The target is the Gnk2-homologous domain of rice cysteine-rich receptor-like protein kinase 6: WVLCGPYPPSGNYSKNGTYQVNLDLLSTTLPKNTSSSPAMYATGTVGDVPDKVYGLALCRGDANASACERCVAAALRDAPRRCPLVKDVLVFYDLCQLRYSNRDF

The starting design was a 64-residue minibinder: MKIIKEPDGSAVISIPDKEVFILRQGEGAPPAFKILAVDKKGNKTLKEANSAEEAIKIALELLQ

The predicted pose of the binder on its target:
């Protein structure tokens, strides 16, 4: 379940722009960082204002590391598909939650 | 204050300088919940609850 721009104003980014690059970089690390954390959550930031991406992921404590990693990776893959070019996104999946935004939270 | 809730009791609660994430921990009964509060200073607090009502109460206390 995906929410686009839950906190207006959210703004949009350009395809292949700097925000997109930063989001892709976040997507390479956040799934593993979350699943390898003892508390099954992680935060990350990529880039600098005005293109800075703040991310957070949280997995269920009863998920194993592999399931957590897959859930967070899927959320990071699905969010841009469901919310094209939207900077501020929230994803609620059964095993994990994902939040990314251009604003610190 | 903004509140986004799911039917399973999972939620996100936001104020200008804090967010609290509530995630249901499995399909069991009674349901268990993880509550994660984060603030702009980088402080993180993790709590657990045994009902959706308790999870909300804890979340609101963490937002104070």
């Amino acid at each position: 379940w995906v929410l686009c721009g839950p906190y207006p104003p959210s703004g949009n980014y350009s395809k292949n722009g700097t925000y997109q690059v930063n989001l892709d970089l976040l997507s390479t690390t956040l799934p593993k960082n979350t699943s390898s954390s003892p508390a099954m959550y992680a935060t990350g930031t990529v880039g600098d204002v005005p293109d800075k991406v703040y991310g957070l992921a949280l997995c269920r404590g009863d998920a194993n590391a592999s399931a957590c990693e897959r859930c967070v990776a899927a959320a990071l893959r699905d969010a841009p598909r469901r919310c094209p070019l939207v900077k501020d996104v929230l994803v609620f999946y059964d095993l994990c939650q994902l939040r990314y935004s251009n604003r610190d939270f | 204050m903004k509140i986004i809730k799911e039917p399973d009791g999972s939620a996100v609660i936001s104020i200008p300088d804090k967010e609290v994430f509530i995630l249901r921990q499995g399909e069991g009964a009674p349901p268990a919940f993880k509550i994660l509060a984060v603030d702009k200073k980088g402080n993180k607090t993790l709590k657990e609850a045994n009902s959706a009502e308790e999870a909300i109460k804890i979340a609101l206390e963490l937002l104070q």

The site lay across the target's strands and neighbouring loops. Target W1, L3, Y7, L90 and F92 formed a hydrophobic patch, met by binder I4, E6, V12 and S14. Binder F21, L23, L36 and V38 covered a second patch around target Y41, L56 and L58. Polar contacts included a backbone hydrogen bond from binder I22 to target Q97, and salt bridges from binder E19 and E27 to target R99 and R60, respectively.

All structures here were computed, as was every judgement of whether binding rose, fell or held; nothing was measured. Each candidate was made by substitution in the best binder so far, which I call the baseline.

The first candidate combined S10→M, S14→L and K40→H, and binding to the target probably deteriorated. Binder S14 had hydrogen-bonded to target Y7, K40 had rested against target D104, and S10 had only grazed target F92 and Q97. Leucine has no hydroxyl for that hydrogen bond, and histidine offers less positive charge beside an aspartate. Either could have mattered, but the candidate could not be placed reliably on the target, and the starting design remained the baseline.

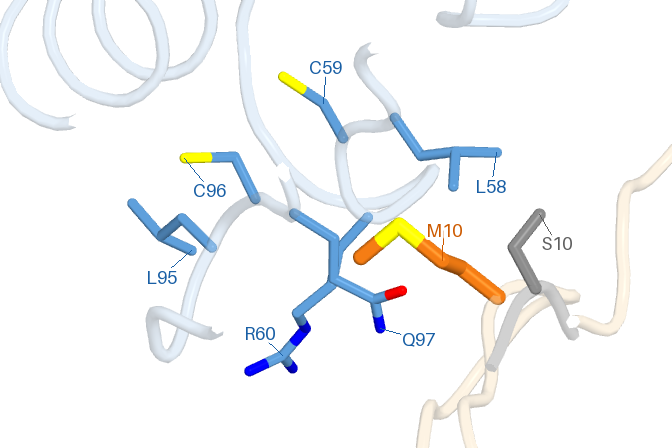
S10→M, with the old binder laid onto the new pose, showing the old side chain in gray, the new one in orange and target residues including L58, R60 and Q97 in blue. Each close-up shows one of several predicted models, with close polar atoms joined by dashes; the text goes by what most predictions agree on, which may be fewer bonds.

Next came K34→R, which would seem to have left predicted affinity higher. On the binder's fourth strand, the lysine had hydrogen-bonded to the backbone of target A39 and C59 and leaned on target L58. Arginine kept those bonds and lay against target R60 and G61 instead. Its flat guanidinium group has several hydrogen-bond donors, which plausibly suits a site lined with backbone carbonyls. R34 was carried forward.

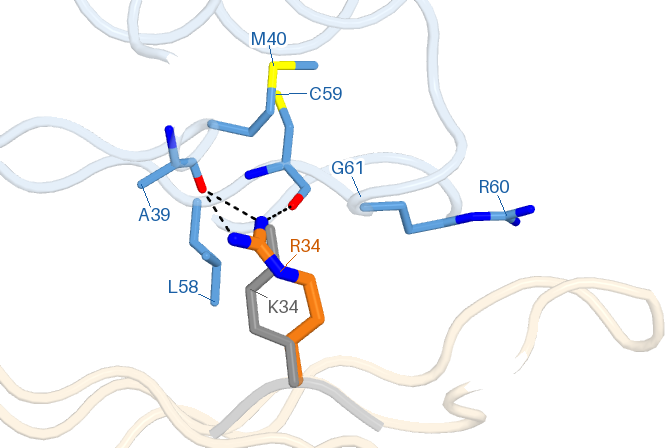
K34→R among target A39, M40, L58, C59, R60 and G61.

Against this baseline, K5→E with S14→T and A29→S likely tied on binding. Threonine retained a hydroxyl and reproduced serine's hydrogen bond and packing with target Y7. Binder positions 5 and 29 made no lasting contact before or after, which may be why even a charge reversal went unnoticed. None of the three was kept.

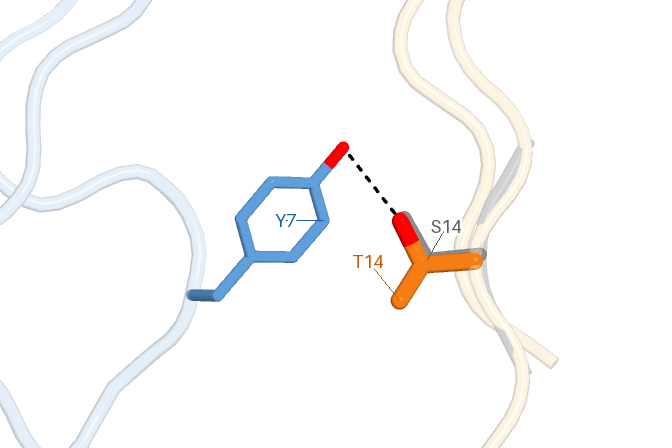
S14→T beside target Y7.

A candidate carrying I4→E and V12→Y was expected to come out behind the baseline. Binder I4 had nestled among target L3, P6, Y7, L90 and F92, while V12, on the next strand, shared target L90 and F92. No dependable binding geometry emerged afterwards. Burying a carboxylate in such a greasy patch is costly, and tyrosine may have been too bulky, but the two effects could not be separated. Both substitutions were dropped.

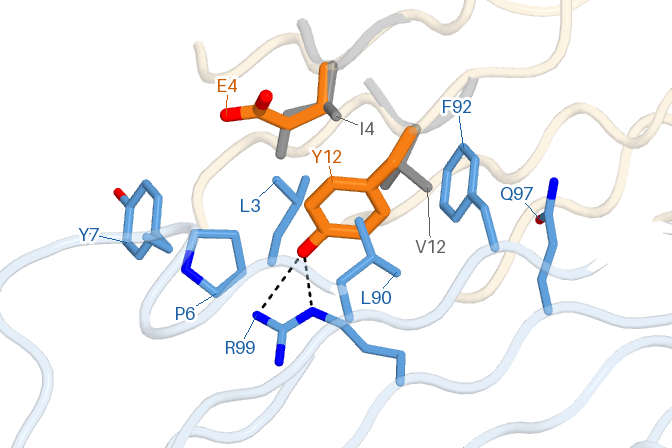
V12→Y and I4→E with target residues including L3, Y7, L90 and F92.

For the variant with A29→S alone, binding probably persisted unchanged. Neither alanine nor serine at this loop position engaged the target steadily, so the added hydroxyl had no partner there. Elsewhere, binder E6 lost its contact with target W1 at no apparent cost. The baseline stood.

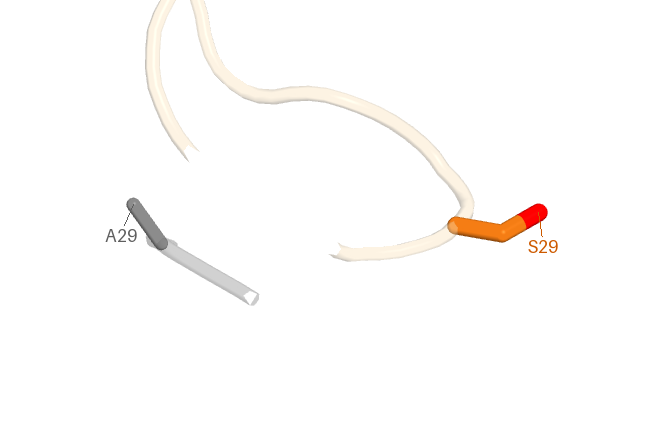
A29→S, with the old binder laid onto the new pose and no target residue near enough to draw.

The combination of E6→A, I22→Q and Q25→P appeared to leave predicted affinity far lower. Binder E6 had lain against target W1 and F92, and I22 had made the backbone bond to target Q97. Binder Q25 had touched target R60 while hydrogen-bonding to the backbone of target G61. Alanine shortens the reach at position 6, glutamine favors a strand less than isoleucine does, and proline cannot donate a hydrogen bond. Any of these might have contributed, as the new complex was too uncertain to inspect. The candidate was discarded.

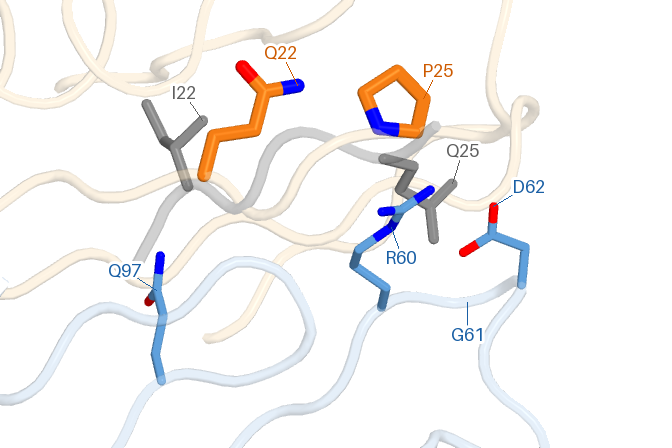
Q25→P and I22→Q with target R60, G61, D62 and Q97.

On its own, S14→T likely tied with the baseline on binding. The hydrogen bond and packing with target Y7 survived again, suggesting that either small hydroxyl side chain serves here. Nearby, binder I4 gained target W1, and both I4 and S10 lost target F92. Serine stayed in the baseline.

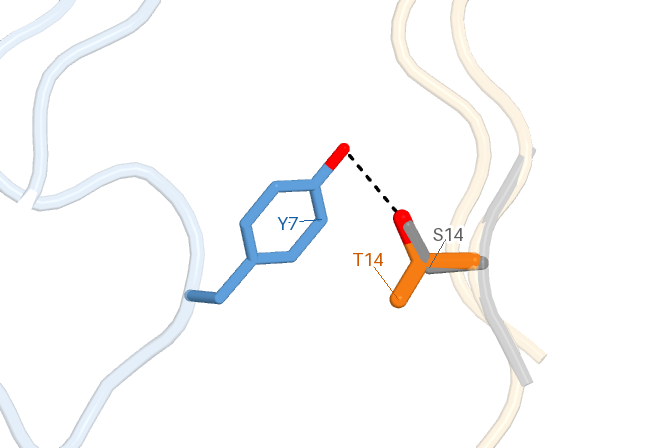
S14→T next to target Y7.

When K44→Q was tried, it was predicted to come out level with the baseline. The lysine, on the binder's fifth strand, had rested on target Y41 and T43. Glutamine hydrogen-bonded to both and still packed against target Y41, while binder I4 lost target P6 and L90. New hydrogen bonds need not be a net gain, since they often just replace bonds to water. The substitution was not kept.

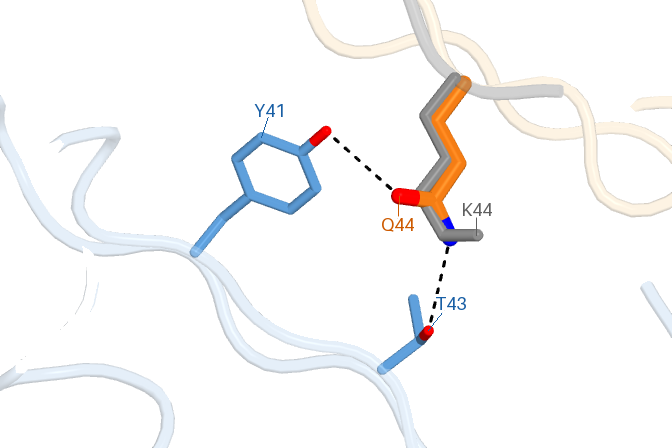
K44→Q with target Y41 and T43.

For the variant combining S14→T, R24→K and A29→S, binding probably stayed about the same. Binder T14 held on to target Y7. Position 24 went from brushing target R60 and D94 to brushing only R60, and S29 now touched target D62. Meanwhile binder Q25 lost its packing against target R60, and R34 lost its packing against target R60 and G61. The gains and losses may have cancelled, and the baseline was unchanged.

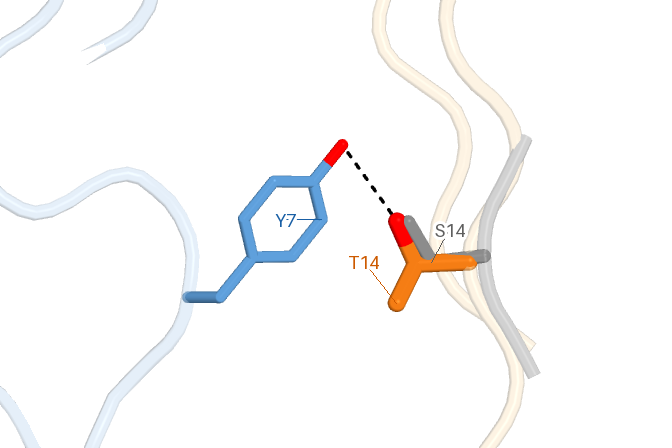
S14→T and the neighbouring target Y7.

It would seem that S10→H, L23→V and R34→V together left computed affinity much lower. Binder L23 had occupied a central spot against target L58, C59, R60 and Q97, R34 had bonded to the target backbone, and S10 had touched target F92. Valine reaches less far than leucine and has none of arginine's side-chain donors, so the middle of the interface plausibly lost both packing and polar anchoring. There was no trustworthy bound structure to confirm this, and all three were dropped.

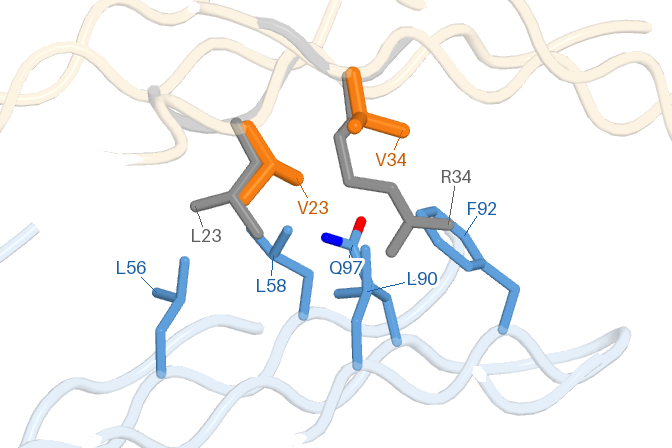
L23→V and R34→V, with the old binder laid onto the new pose, near target L56, L58, L90, F92 and Q97.

Against the baseline, S14→W with L23→E likely lost heavily on binding. Tryptophan replaced the small hydroxyl that had bonded to target Y7 with a large ring system. Glutamate put a charge where leucine had covered target L58 and C59. Target R60 might look like a partner for that charge, but no convincing complex formed in the prediction. Crowding and charge burial are both reasonable suspects, and neither substitution was retained.

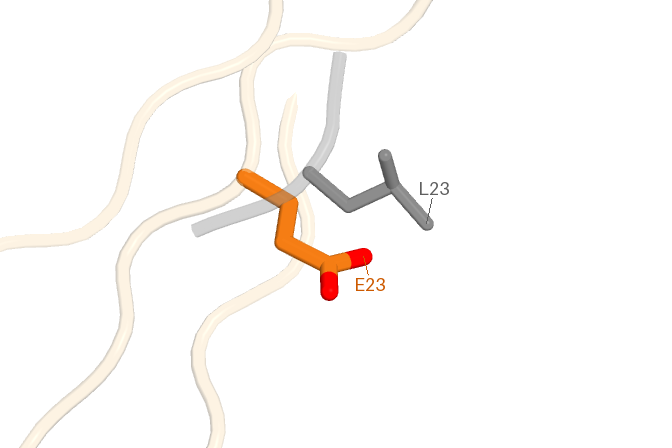
L23→E, with the old binder laid onto the new pose and no target residue within drawing distance.

The single substitution L36→Y was expected to finish far behind the baseline. Binder L36, on the fourth strand, had fitted against target Y41, L56 and L58. With tyrosine there, the binder's placement became unreliable. Here the loss could be assigned to one position, and my inference is that this snug hydrophobic spot had no room for a longer, rigid ring with a polar tip. Leucine stayed.

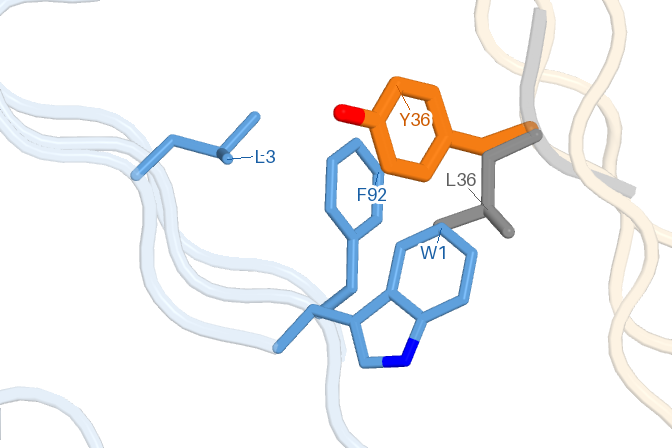
L36→Y, with the old binder laid onto the new pose, near target W1, L3 and F92.

For the variant with R24→K, A29→S and P30→K, binding probably improved. Binder S29 formed a hydrogen bond to target D62, where alanine had made no steady contact. Binder K24 only skimmed target R60, position 30 had no stable target contact either way, and R34 lost its packing against target R60. Removing the proline may have freed the loop to present the serine, which would fit the earlier ties for A29→S with P30 in place. However, P30→K was never tried alone, so the credit belongs to the set. All three entered the baseline.

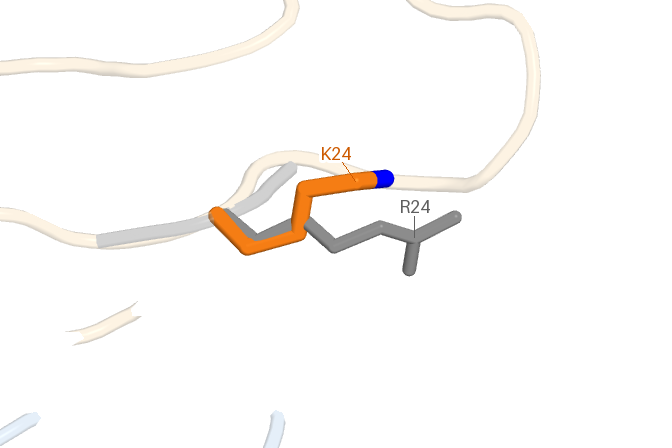
R24→K, with no target residue close enough to appear.

The pair D8→N and K57→E seemed to leave predicted affinity slightly higher. Binder position 8 sat in a loop and position 57 in the helix, and neither had a steady target contact before or after. The contacts did not explain this small gain. Both substitutions were carried forward.

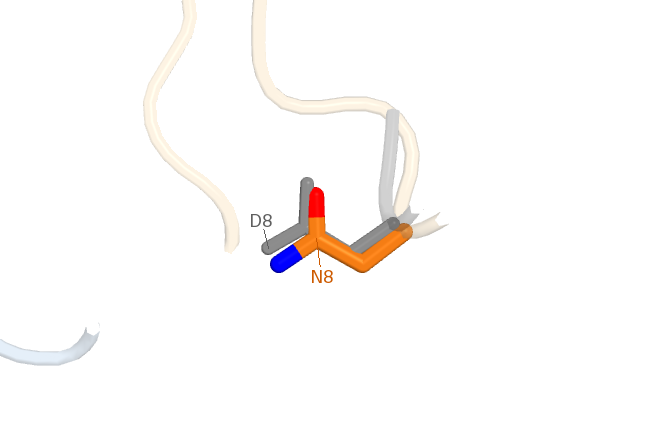
D8→N, with no target residue near enough to be shown.

Against that baseline, V12→M likely won narrowly on binding. Methionine contacted target L90 and F92, just as valine had, while binder S10 lost its contact with target F92. A longer, flexible hydrophobic side chain may have settled more closely onto the same surface. The rigid, polar tyrosine tried here earlier may have been unable to do so, although that result was confounded by I4→E. M12 was kept.

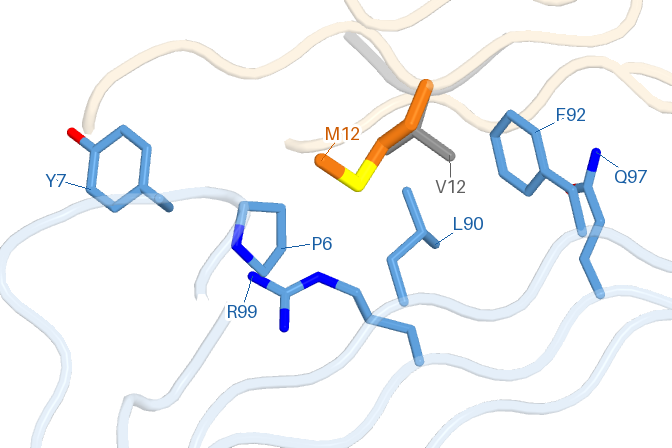
V12→M with target residues including Y7, L90, F92 and Q97.

With I4→F, the candidate was predicted to come out level with the baseline. By then binder I4 contacted target L3 and L90, and phenylalanine kept both while adding target P6. The position apparently tolerated a larger hydrophobic group without benefiting from it, so isoleucine remained.

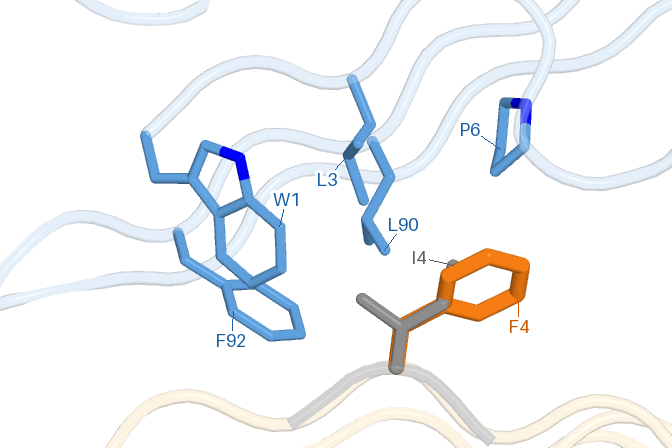
I4→F among target W1, L3, P6, L90 and F92.

For the variant with Q25→P alone, binding probably deteriorated. Glutamine had lain against target R60 and hydrogen-bonded to the backbone of target G61, whereas proline hardly reached R60. The bonds from binder G26 and S29 to target D62 also vanished, suggesting that proline disturbed the whole loop, and M12 lost target F92. Binder S14 gained a hydrogen bond and E19 a salt bridge to target R103, and S10 regained target F92, but these apparently did not compensate. Glutamine was retained.

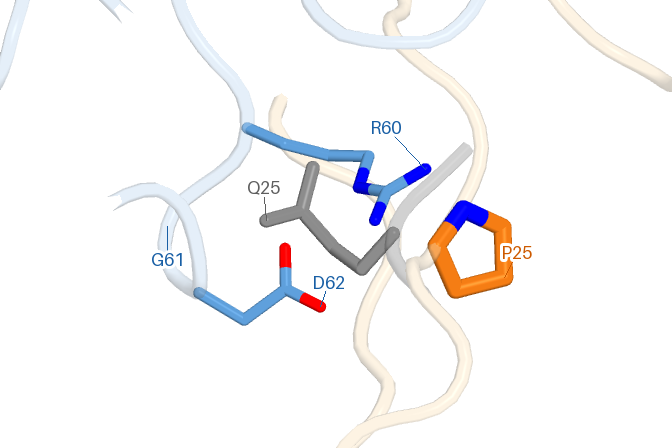
Q25→P beside target R60, G61 and D62.

The best design overall carried D8→N, V12→M, R24→K, A29→S, P30→K, K34→R and K57→E: MKIIKEPNGSAMISIPDKEVFILKQGEGSKPAFRILAVDKKGNKTLKEANSAEEAIEIALELLQ

Its predicted binding was far better than that of the starting design, with moderate confidence in the modelled interface.

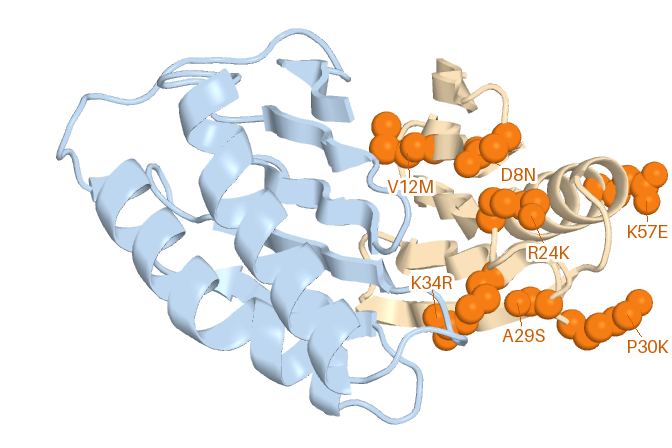
The whole final complex, with the target in pale blue, the binder in pale orange and the side chains that differ from the start as orange spheres.

For this target, the predictions favored well-fitted hydrophobic side chains over both patches. Binder F21, L23, L36 and V38 covered the area around target L56 and L58, with the clearest evidence for leucine at 36. Over target L3, L90 and F92, binder position 4 accepted isoleucine or phenylalanine, and position 12 slightly preferred methionine to valine.

Around that core, they favored hydrogen-bond donors facing target A39 and the stretch from C59 to D62. That meant arginine at binder position 34, glutamine at 25, and serine at 29 when accompanied by K24 and K30. Serine or threonine served at 14, and lysine or glutamine at 44. Binder E19's salt bridge to target R99 and I22's backbone bond to target Q97 were present in both the starting and final designs, though their worth was never isolated.

The predictions argued most directly against tyrosine at binder position 36 and proline at 25. Glutamate at 4 or 23, bulky side chains at 14, and valine at 23 and 34 also looked worth avoiding, with the caveat that each was seen only alongside other substitutions.